Nanobody mutations against a Brevundimonas DUF3617 protein

Our target was a DUF3617 domain-containing protein from Brevundimonas. The site lay across several of its beta strands and neighboring loops, where arginines mixed with hydrophobic side chains.

Target sequence: MRTIMIGLAMAVLATQAAAQNQTAGFFAFRGEGERGWEATCTLQRVGGRTLQREMTGPRDAQQVIAARSIIGGRCEFRASTTGPLTLEFDDTRFQCPFTSPPGTCGTVIAAGQSGAFDVRIRN

Starting nanobody: EVQLVESGGGLVQPGGSLRLSCAASGFTFSSYYMYWVRQAPGKGLEWVSEISDDGSLMKYPQSVRGRFTISRDNAKNTLYLQMNSLRPEDTAVYYCAKFDDEDVSGSYEQAFGVRGQGTLVTVSS

Computed backbone of the complex, before any changes:
Amino acid sequence: MRTIMIGLAMAVLATQAAAQNQTAGFFAFRGEGERGWEATCTLQRVGGRTLQREMTGPRDAQQVIAARSIIGGRCEFRASTTGPLTLEFDDTRFQCPFTSPPGTCGTVIAAGQSGAFDVRIRN
Amino acid sequence: EVQLVESGGGLVQPGGSLRLSCAASGFTFSSYYMYWVRQAPGKGLEWVSEISDDGSLMKYPQSVRGRFTISRDNAKNTLYLQMNSLRPEDTAVYYCAKFDDEDVSGSYEQAFGVRGQGTLVTVSS
Repeated sequence: MRTIMIGLAMAVLATQAAAQNQTAGFFAFRGEGERGWEATCTLQRVGGRTLQREMTGPRDAQQVIAARSIIGGRCEFRASTTGPLTLEFDDTRFQCPFTSPPGTCGTVIAAGQSGAFDVRIRN
Repeated sequence: EVQLVESGGGLVQPGGSLRLSCAASGFTFSSYYMYWVRQAPGKGLEWVSEISDDGSLMKYPQSVRGRFTISRDNAKNTLYLQMNSLRPEDTAVYYCAKFDDEDVSGSYEQAFGVRGQGTLVTVSS
């Protein structure tokens, strides 16, 4: 009885620690552009829940989508027809989805252009 | 209650250095990503640096990369920002911040609703 209880407690603690640290991360995706740009992310959270978040901007104001415990998802975005959209992605826990200079993760989308990327955990 | 108290700001000449500190209390500091954000006169909040909960991963925007270094001491509940090669455009009030526990889409004021009173850094000849 003592051994079974110790083994069960150890397994539960190990499972909780692994779930918190191994397969999920803090998600942050930033945009700034001319009025009328937009981005939408559909994100998968630990435990199977899906959430959808949108950002669209007035001129000269950076916007962010941020969420905890994200394991994956997909984002879509579109620049305003009047000007470019600057995007920055936090690649601390996720693969950078853009071709970027070393030490950065972002891109500039030309006016009227659209794009998308999948959200993937770093290995 | 959550408290974040920044210190270490001041007046420096271009090319100078400053080290900012942030004392944290009222939450489990070692469980949170921490941030430095700044607000220059007449502008909105700008993200300046990010550090992961255990301090192993650090991120910077292009504007400060190579000049600023974020660090943390989880045993002392303290966040730091070493600022080198300071420029006039670094003049701002600097805030220590964390995200709320809720998901956010919108302005940085909403995203960084938990931040201190700030410390003023002025870079001028």

Every structure and every effect on binding described here was predicted by computation, not measured. Residues were numbered sequentially along each chain, without an antibody numbering scheme.

At the start, the binder's CDR3 loop ran alongside a target strand, its Val104 and Gly106 forming backbone hydrogen bonds with target Ala66 and Val64. Binder Asp103 made salt bridges to target Arg45 and Arg53, and binder Tyr108 lay against target Arg30, Gln62 and Val64. CDR1 and CDR2 met the target loop around Thr92 and Arg93. Each mutant was made from the best design so far, which I'll call the incumbent.

1. D100Q/D101R/S107W was expected to hurt binding. These CDR3 positions had contributed little: Asp100 had no lasting partner, Asp101 grazed target Arg68, and Ser107 brushed target Gln62 through Val64. The mutant could not be placed reliably on the target. An arginine near target Arg68 may have been repelled, or the tryptophan may have been too bulky.

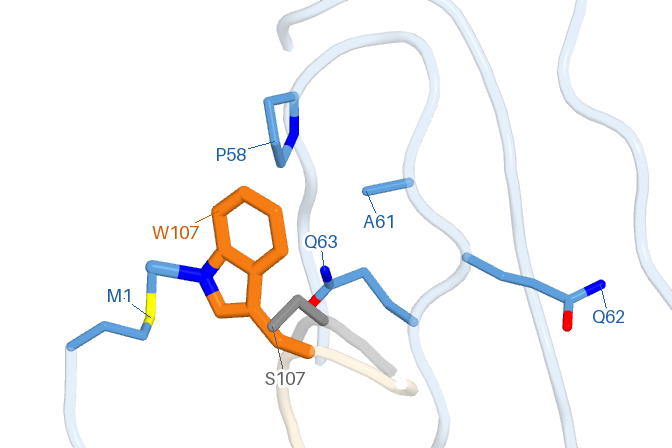
S107W near target Ala61, Gln62 and Gln63, with the old side chain gray, the new one orange and target residues blue. These views use one predicted model apiece and draw its polar contacts as dashes; the text goes by what most predictions agree on, which may be fewer bonds.

2. With D101Q/S107P, predicted affinity was lower. The mutations removed a negative charge near target Arg68 and stiffened the binder's backbone beside target Gln63. No dependable complex emerged, and the faint original contacts did not explain why.

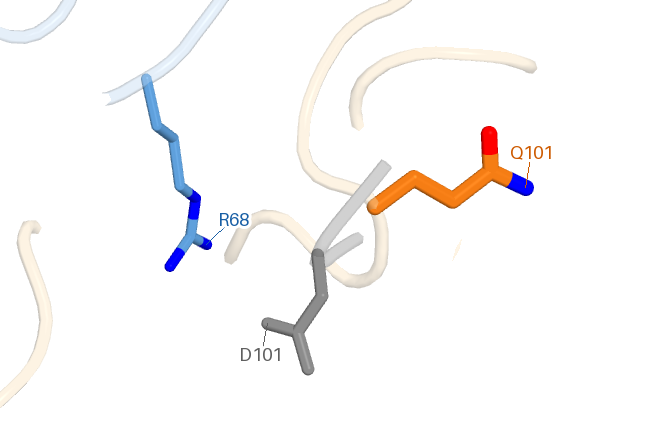
D101Q beside target Arg68.

3. K59R/V104F/G106Y was predicted to be harmful. In CDR2, Lys59 had formed a salt bridge with target Asp91, while the other two positions had paired with the target strand. The mutant's placement was uncertain. Glycine fits where larger residues cannot, so tyrosine perhaps crowded that pairing, though either companion mutation could have contributed.

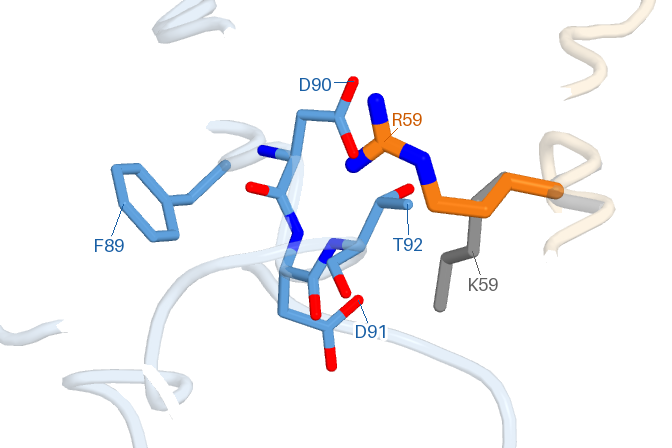
K59R, laid onto the incumbent's pose, with target Phe89 through Thr92.

4. L57T/D101Q/V104Y was expected to help greatly, and became the incumbent. Binder Tyr104 kept valine's backbone bond to target Ala66 and added packing against target Val64. Binder Gln101 formed a backbone-mediated hydrogen bond with target Arg68, which aspartate had hardly reached. In CDR2, the smaller Thr57 still touched target Thr92 but gave up leucine's contact with target Arg93. Nearby, binder Glu102 gained a salt bridge to target Arg45 and a backbone pairing with target Arg68, while binder Tyr33 and Glu50 lost contacts with the target's Thr92–Arg93 loop. Longer strand pairing and an aromatic ring over a hydrophobic side chain plausibly outweighed those losses, but no single mutation could claim the credit.

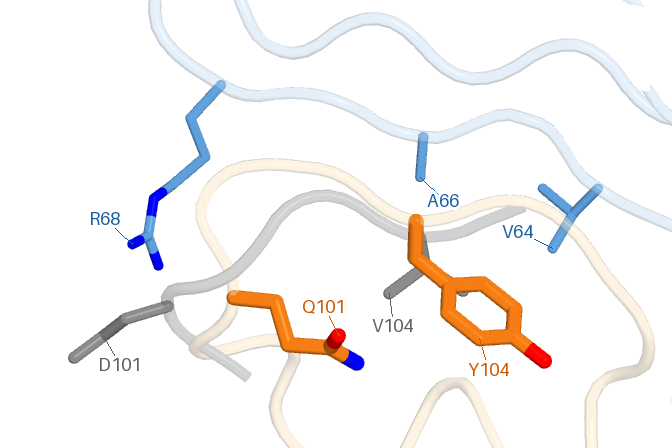
V104Y and D101Q with target Val64, Ala66 and Arg68.

5. Predicted affinity was higher for S107P/E109I/G113D, and all three mutations were carried forward. Binder Pro107 rested against target Gln63, replacing the backbone-mediated hydrogen bond seen with serine, and binder Tyr108 gained a backbone pairing with target Gln62. Binder Glu50 lost a salt bridge to target Arg30. CDR3 positions 109 and 113 made no lasting target contact before or after. Proline may have held the loop in a shape suited to pairing. Notice that D101Q and S107P, unfavorable together in mutant 2, were now both in the incumbent, so their effects apparently depended on the surrounding sequence.

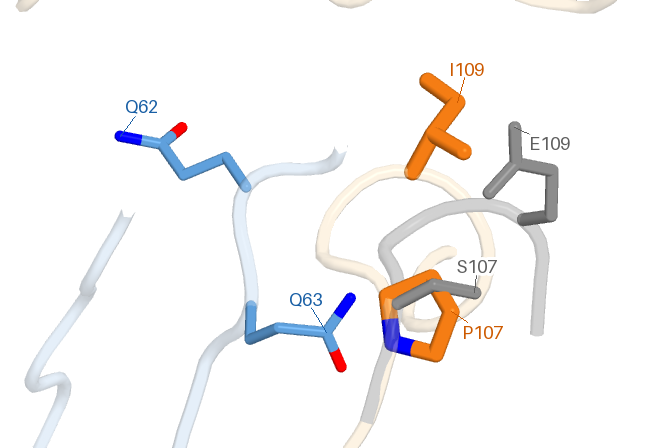
S107P and E109I with target Gln62 and Gln63.

6. F99G/Y104P/P107D was predicted to be very harmful. It removed the CDR3 rings that had touched target Phe26 and Ala66, Val64, and Gln63, respectively, and gave no trustworthy complex. Proline lacks a backbone amide hydrogen, so at binder position 104 it could also have disrupted pairing with target Ala66.

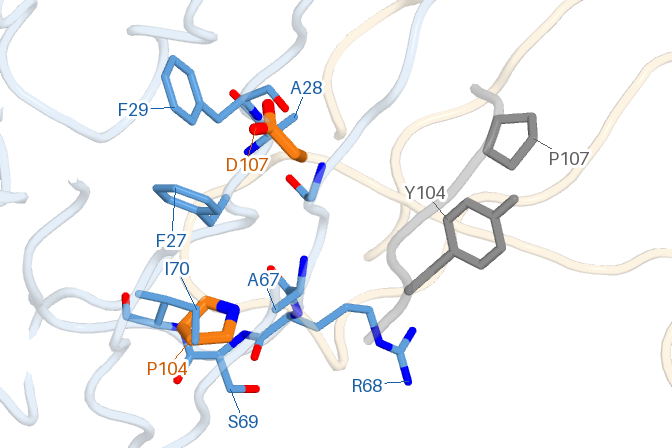
P107D and Y104P, laid onto the incumbent's pose, with target residues including Ile65, Ala67 and Arg68.

7. For T57L/G106Y/P107D, predicted affinity was much lower. In the incumbent, Thr57 hydrogen-bonded to target Thr92, while binder Gly106 and Pro107 lay along target Val64 and Gln63. New contacts could not be assigned. Leucine lacked threonine's hydroxyl, but the starting design had accommodated it, which made the CDR3 mutations likelier culprits.

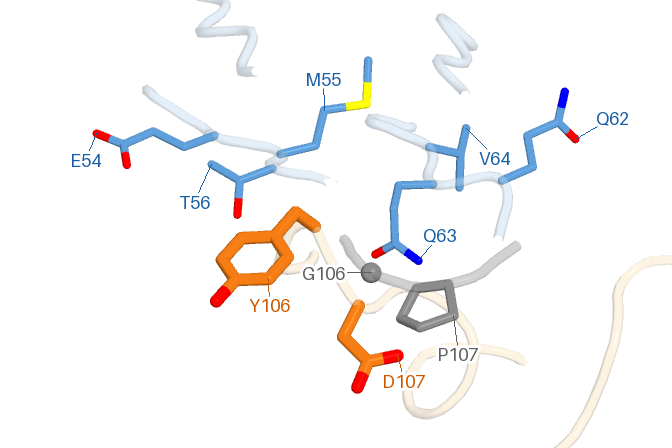
G106Y and P107D among target Glu54 through Thr56 and Gln62 through Val64.

8. S56Q/Y108G was expected to hurt badly. Binder Gly108 retained the backbone bond to target Gln62, but lost tyrosine's hydrogen bond to target Arg30 and its packing against target Arg30, Gln62 and Val64. In CDR2, Ser56 had only skimmed target Thr92 and Arg93, and glutamine found no regular partner. The missing tyrosine was the likelier cause, suggesting that backbone pairing needed side-chain support.

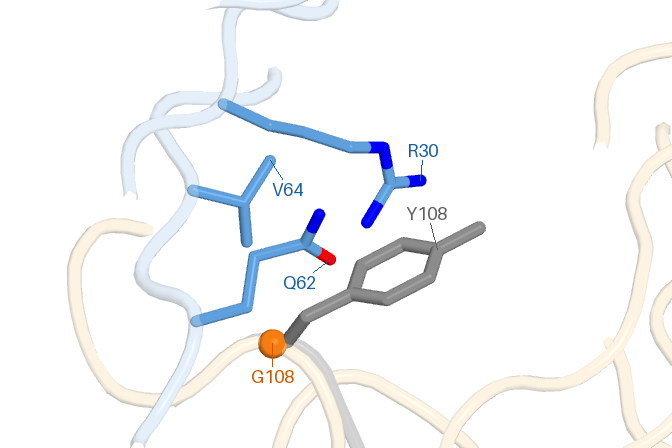
Y108G with target Arg30, Gln62 and Val64.

9. E102P/G106Y/P107D left predicted affinity far lower. Binder Glu102 had offered a negative charge to target Arg45 and paired with the backbone of target Arg68. Proline could supply neither that charge nor an amide hydrogen. With the positions beside target Val64 and Gln63 also changed, the paired stretch may have been disturbed at both ends, and no reliable arrangement was found.

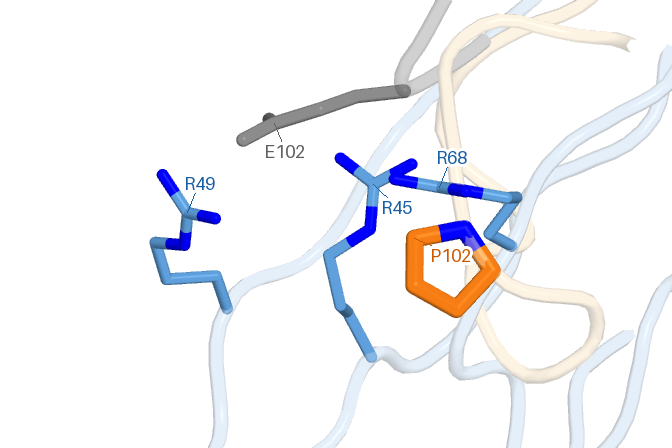
E102P, laid onto the incumbent's pose, with target Arg45, Arg49 and Arg68.

10. T57L/Q101D/Y104A was predicted to do substantial harm. Two mutations restored starting residues, removing the binder's hydroxyl beside target Thr92 and returning an acid near target Arg68. The third cut the ring lying on target Val64 down to a methyl group. Lost packing was a reasonable explanation, although the mutant's position was too uncertain to confirm it.

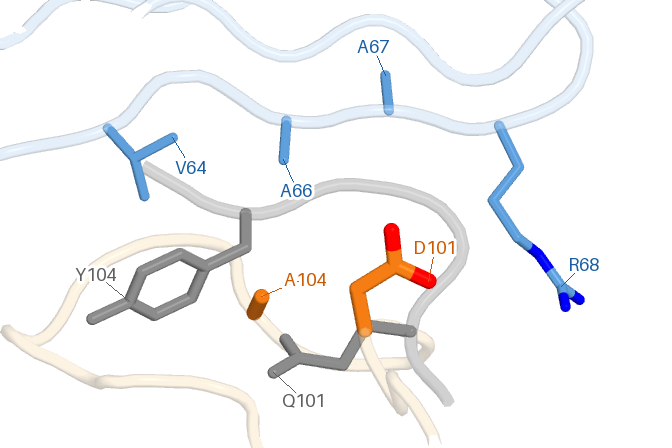
Y104A and Q101D, laid onto the incumbent's pose, with target Val64, Ala66, Ala67 and Arg68.

11. S105N/G106Y/Y108N was expected to hurt severely. Binder Ser105 had nestled against target Arg53 and Ile65 and hydrogen-bonded to the backbone of target Glu54. No credible complex remained. Larger residues at binder positions 105 and 106 may have crowded the strand, while asparagine at 108 probably could not cover target Arg30 and Val64 as tyrosine had.

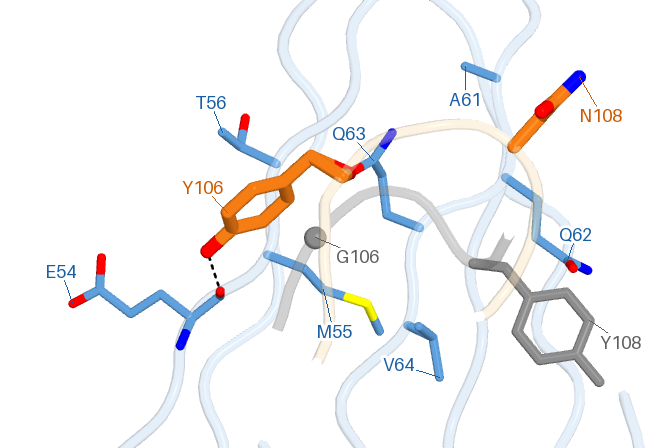
G106Y and Y108N with target Glu54 through Thr56 and Ala61 through Val64.

12. Predicted affinity was sharply lower with T57L/Y104P/P107S. The replaced residues had lain against target Thr92, Val64 and Gln63, and their successors could not be located with confidence. Leucine and serine had both been present at the start, so suspicion fell on binder Pro104, with neither an aromatic ring nor an amide hydrogen.

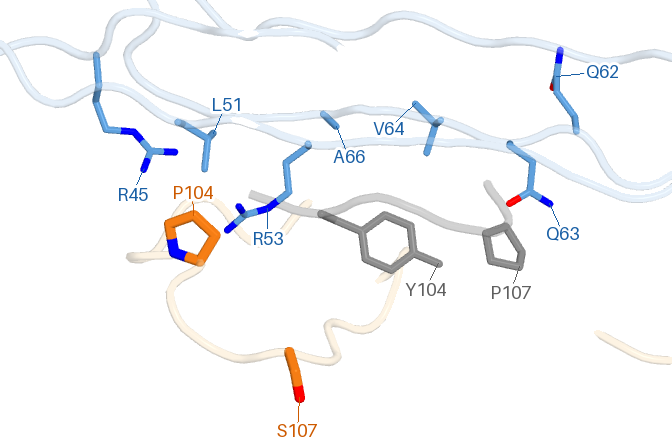
Y104P and P107S, laid onto the incumbent's pose, with target residues including Gln63, Val64 and Ala66.

13. Q101D/G106S/P107S was predicted to be strongly harmful. Binder Gln101 had only light contact with target Arg68 in this incumbent, and binder Pro107 leaned on target Gln63. Both reverted to their starting residues, leaving Ser106 as the only novelty. The complex was unresolved, but perhaps even a small side chain there upset the backbone bond to target Val64.

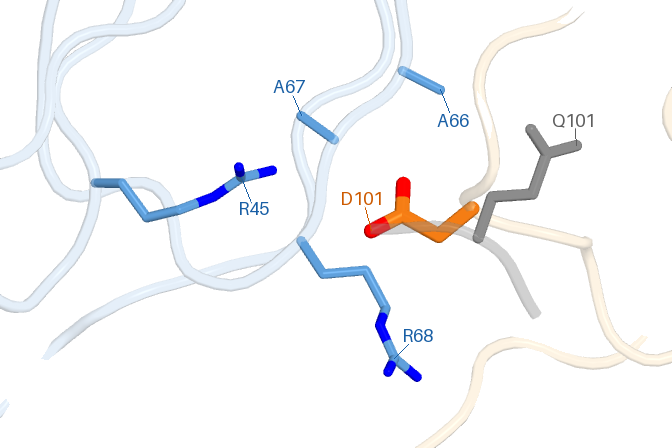
Q101D, laid onto the incumbent's pose, with target Arg45 and Ala66 through Arg68.

14. Y104P/G106Y was expected to hurt a great deal. Both positions had bonded to the target's backbone, at Ala66 and Val64, and the mutant had no well-defined placement. Changes confined to this paired segment were enough for a large predicted loss, though their shares could not be separated.

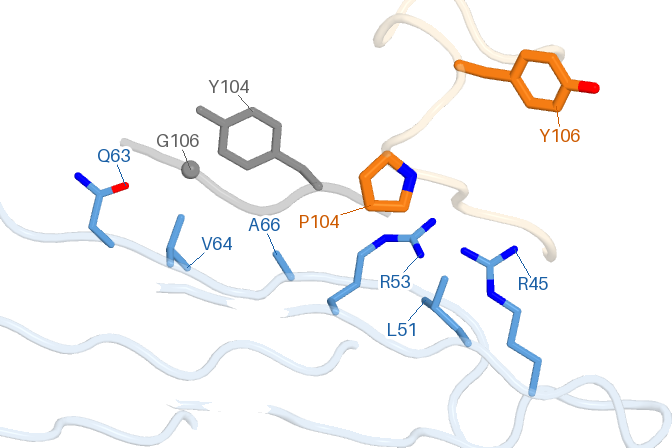
Y104P and G106Y with target residues including Arg53, Val64 and Ala66.

15. D53E/F99I was predicted to be helpful and became the incumbent. In CDR2, the longer Glu53 preserved aspartate's salt bridge to target Arg93. In CDR3, Ile99 gave up phenylalanine's packing against target Phe26 and Ala66, but its backbone hydrogen-bonded to target Arg68. Binder Asp100 gained a similar bond, and binder Glu50 recovered its salt bridge to target Arg30. The smaller side chain may have let the loop settle around target Arg68, although neither mutation was tested alone.

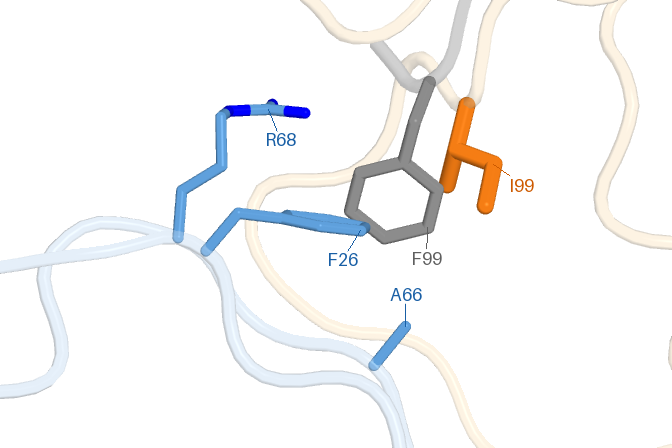
F99I with target Phe26, Ala66 and Arg68.

16. With D103E/G106P, predicted affinity was far lower. Binder Asp103 had bridged target Arg45 and Arg53 while touching target Leu51 and Ala67. Glutamate kept the charge but may have reached too far, and proline may have broken the backbone bond to target Val64. Without a reliable complex, both ideas remained conjecture.

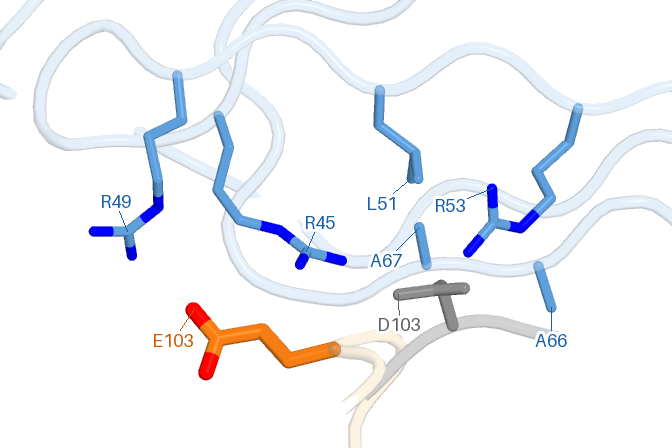
D103E, laid onto the incumbent's pose, with target residues including Arg45, Leu51 and Arg53.

The best design overall was mutant 15, with a confidently modelled interface and much higher predicted affinity than the start. It carried D53E/L57T/F99I/D101Q/V104Y/S107P/E109I/G113D.

Final sequence: EVQLVESGGGLVQPGGSLRLSCAASGFTFSSYYMYWVRQAPGKGLEWVSEISEDGSTMKYPQSVRGRFTISRDNAKNTLYLQMNSLRPEDTAVYYCAKIDQEDYSGPYIQAFDVRGQGTLVTVSS

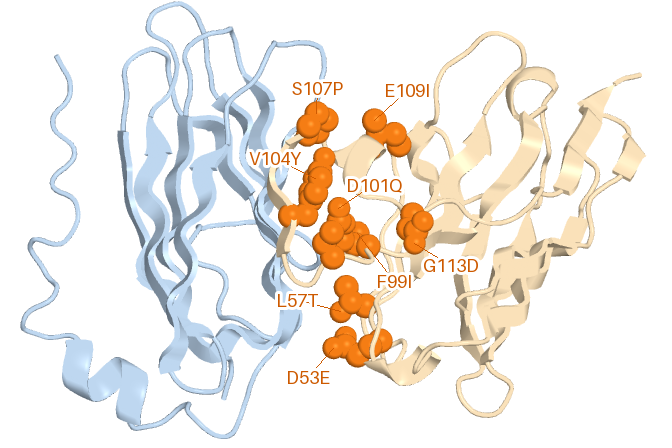
The whole final complex, with the target pale blue, the binder pale orange and side chains that differ from the start as orange spheres.

So what did this target want? The predictions favored a CDR3 whose backbone paired with the target from Gln62 to Arg68. Along that stretch they favored binder Asp103 between target Arg45 and Arg53, tyrosines at binder positions 104 and 108 against target Val64, and a small Ser105, a Gly106 and a rigid Pro107 between those tyrosines. Support came from binder Tyr33 on target Phe26, binder Thr57 at target Thr92, and acids at binder positions 53 and 54 facing target Arg93. They disfavored mutants that replaced the binder's Gly106, put proline at its positions 102 or 104 or aspartate at 107, or stripped the ring from its Tyr104 or Tyr108. Because mutations always came in groups, these preferences were inferred from combinations.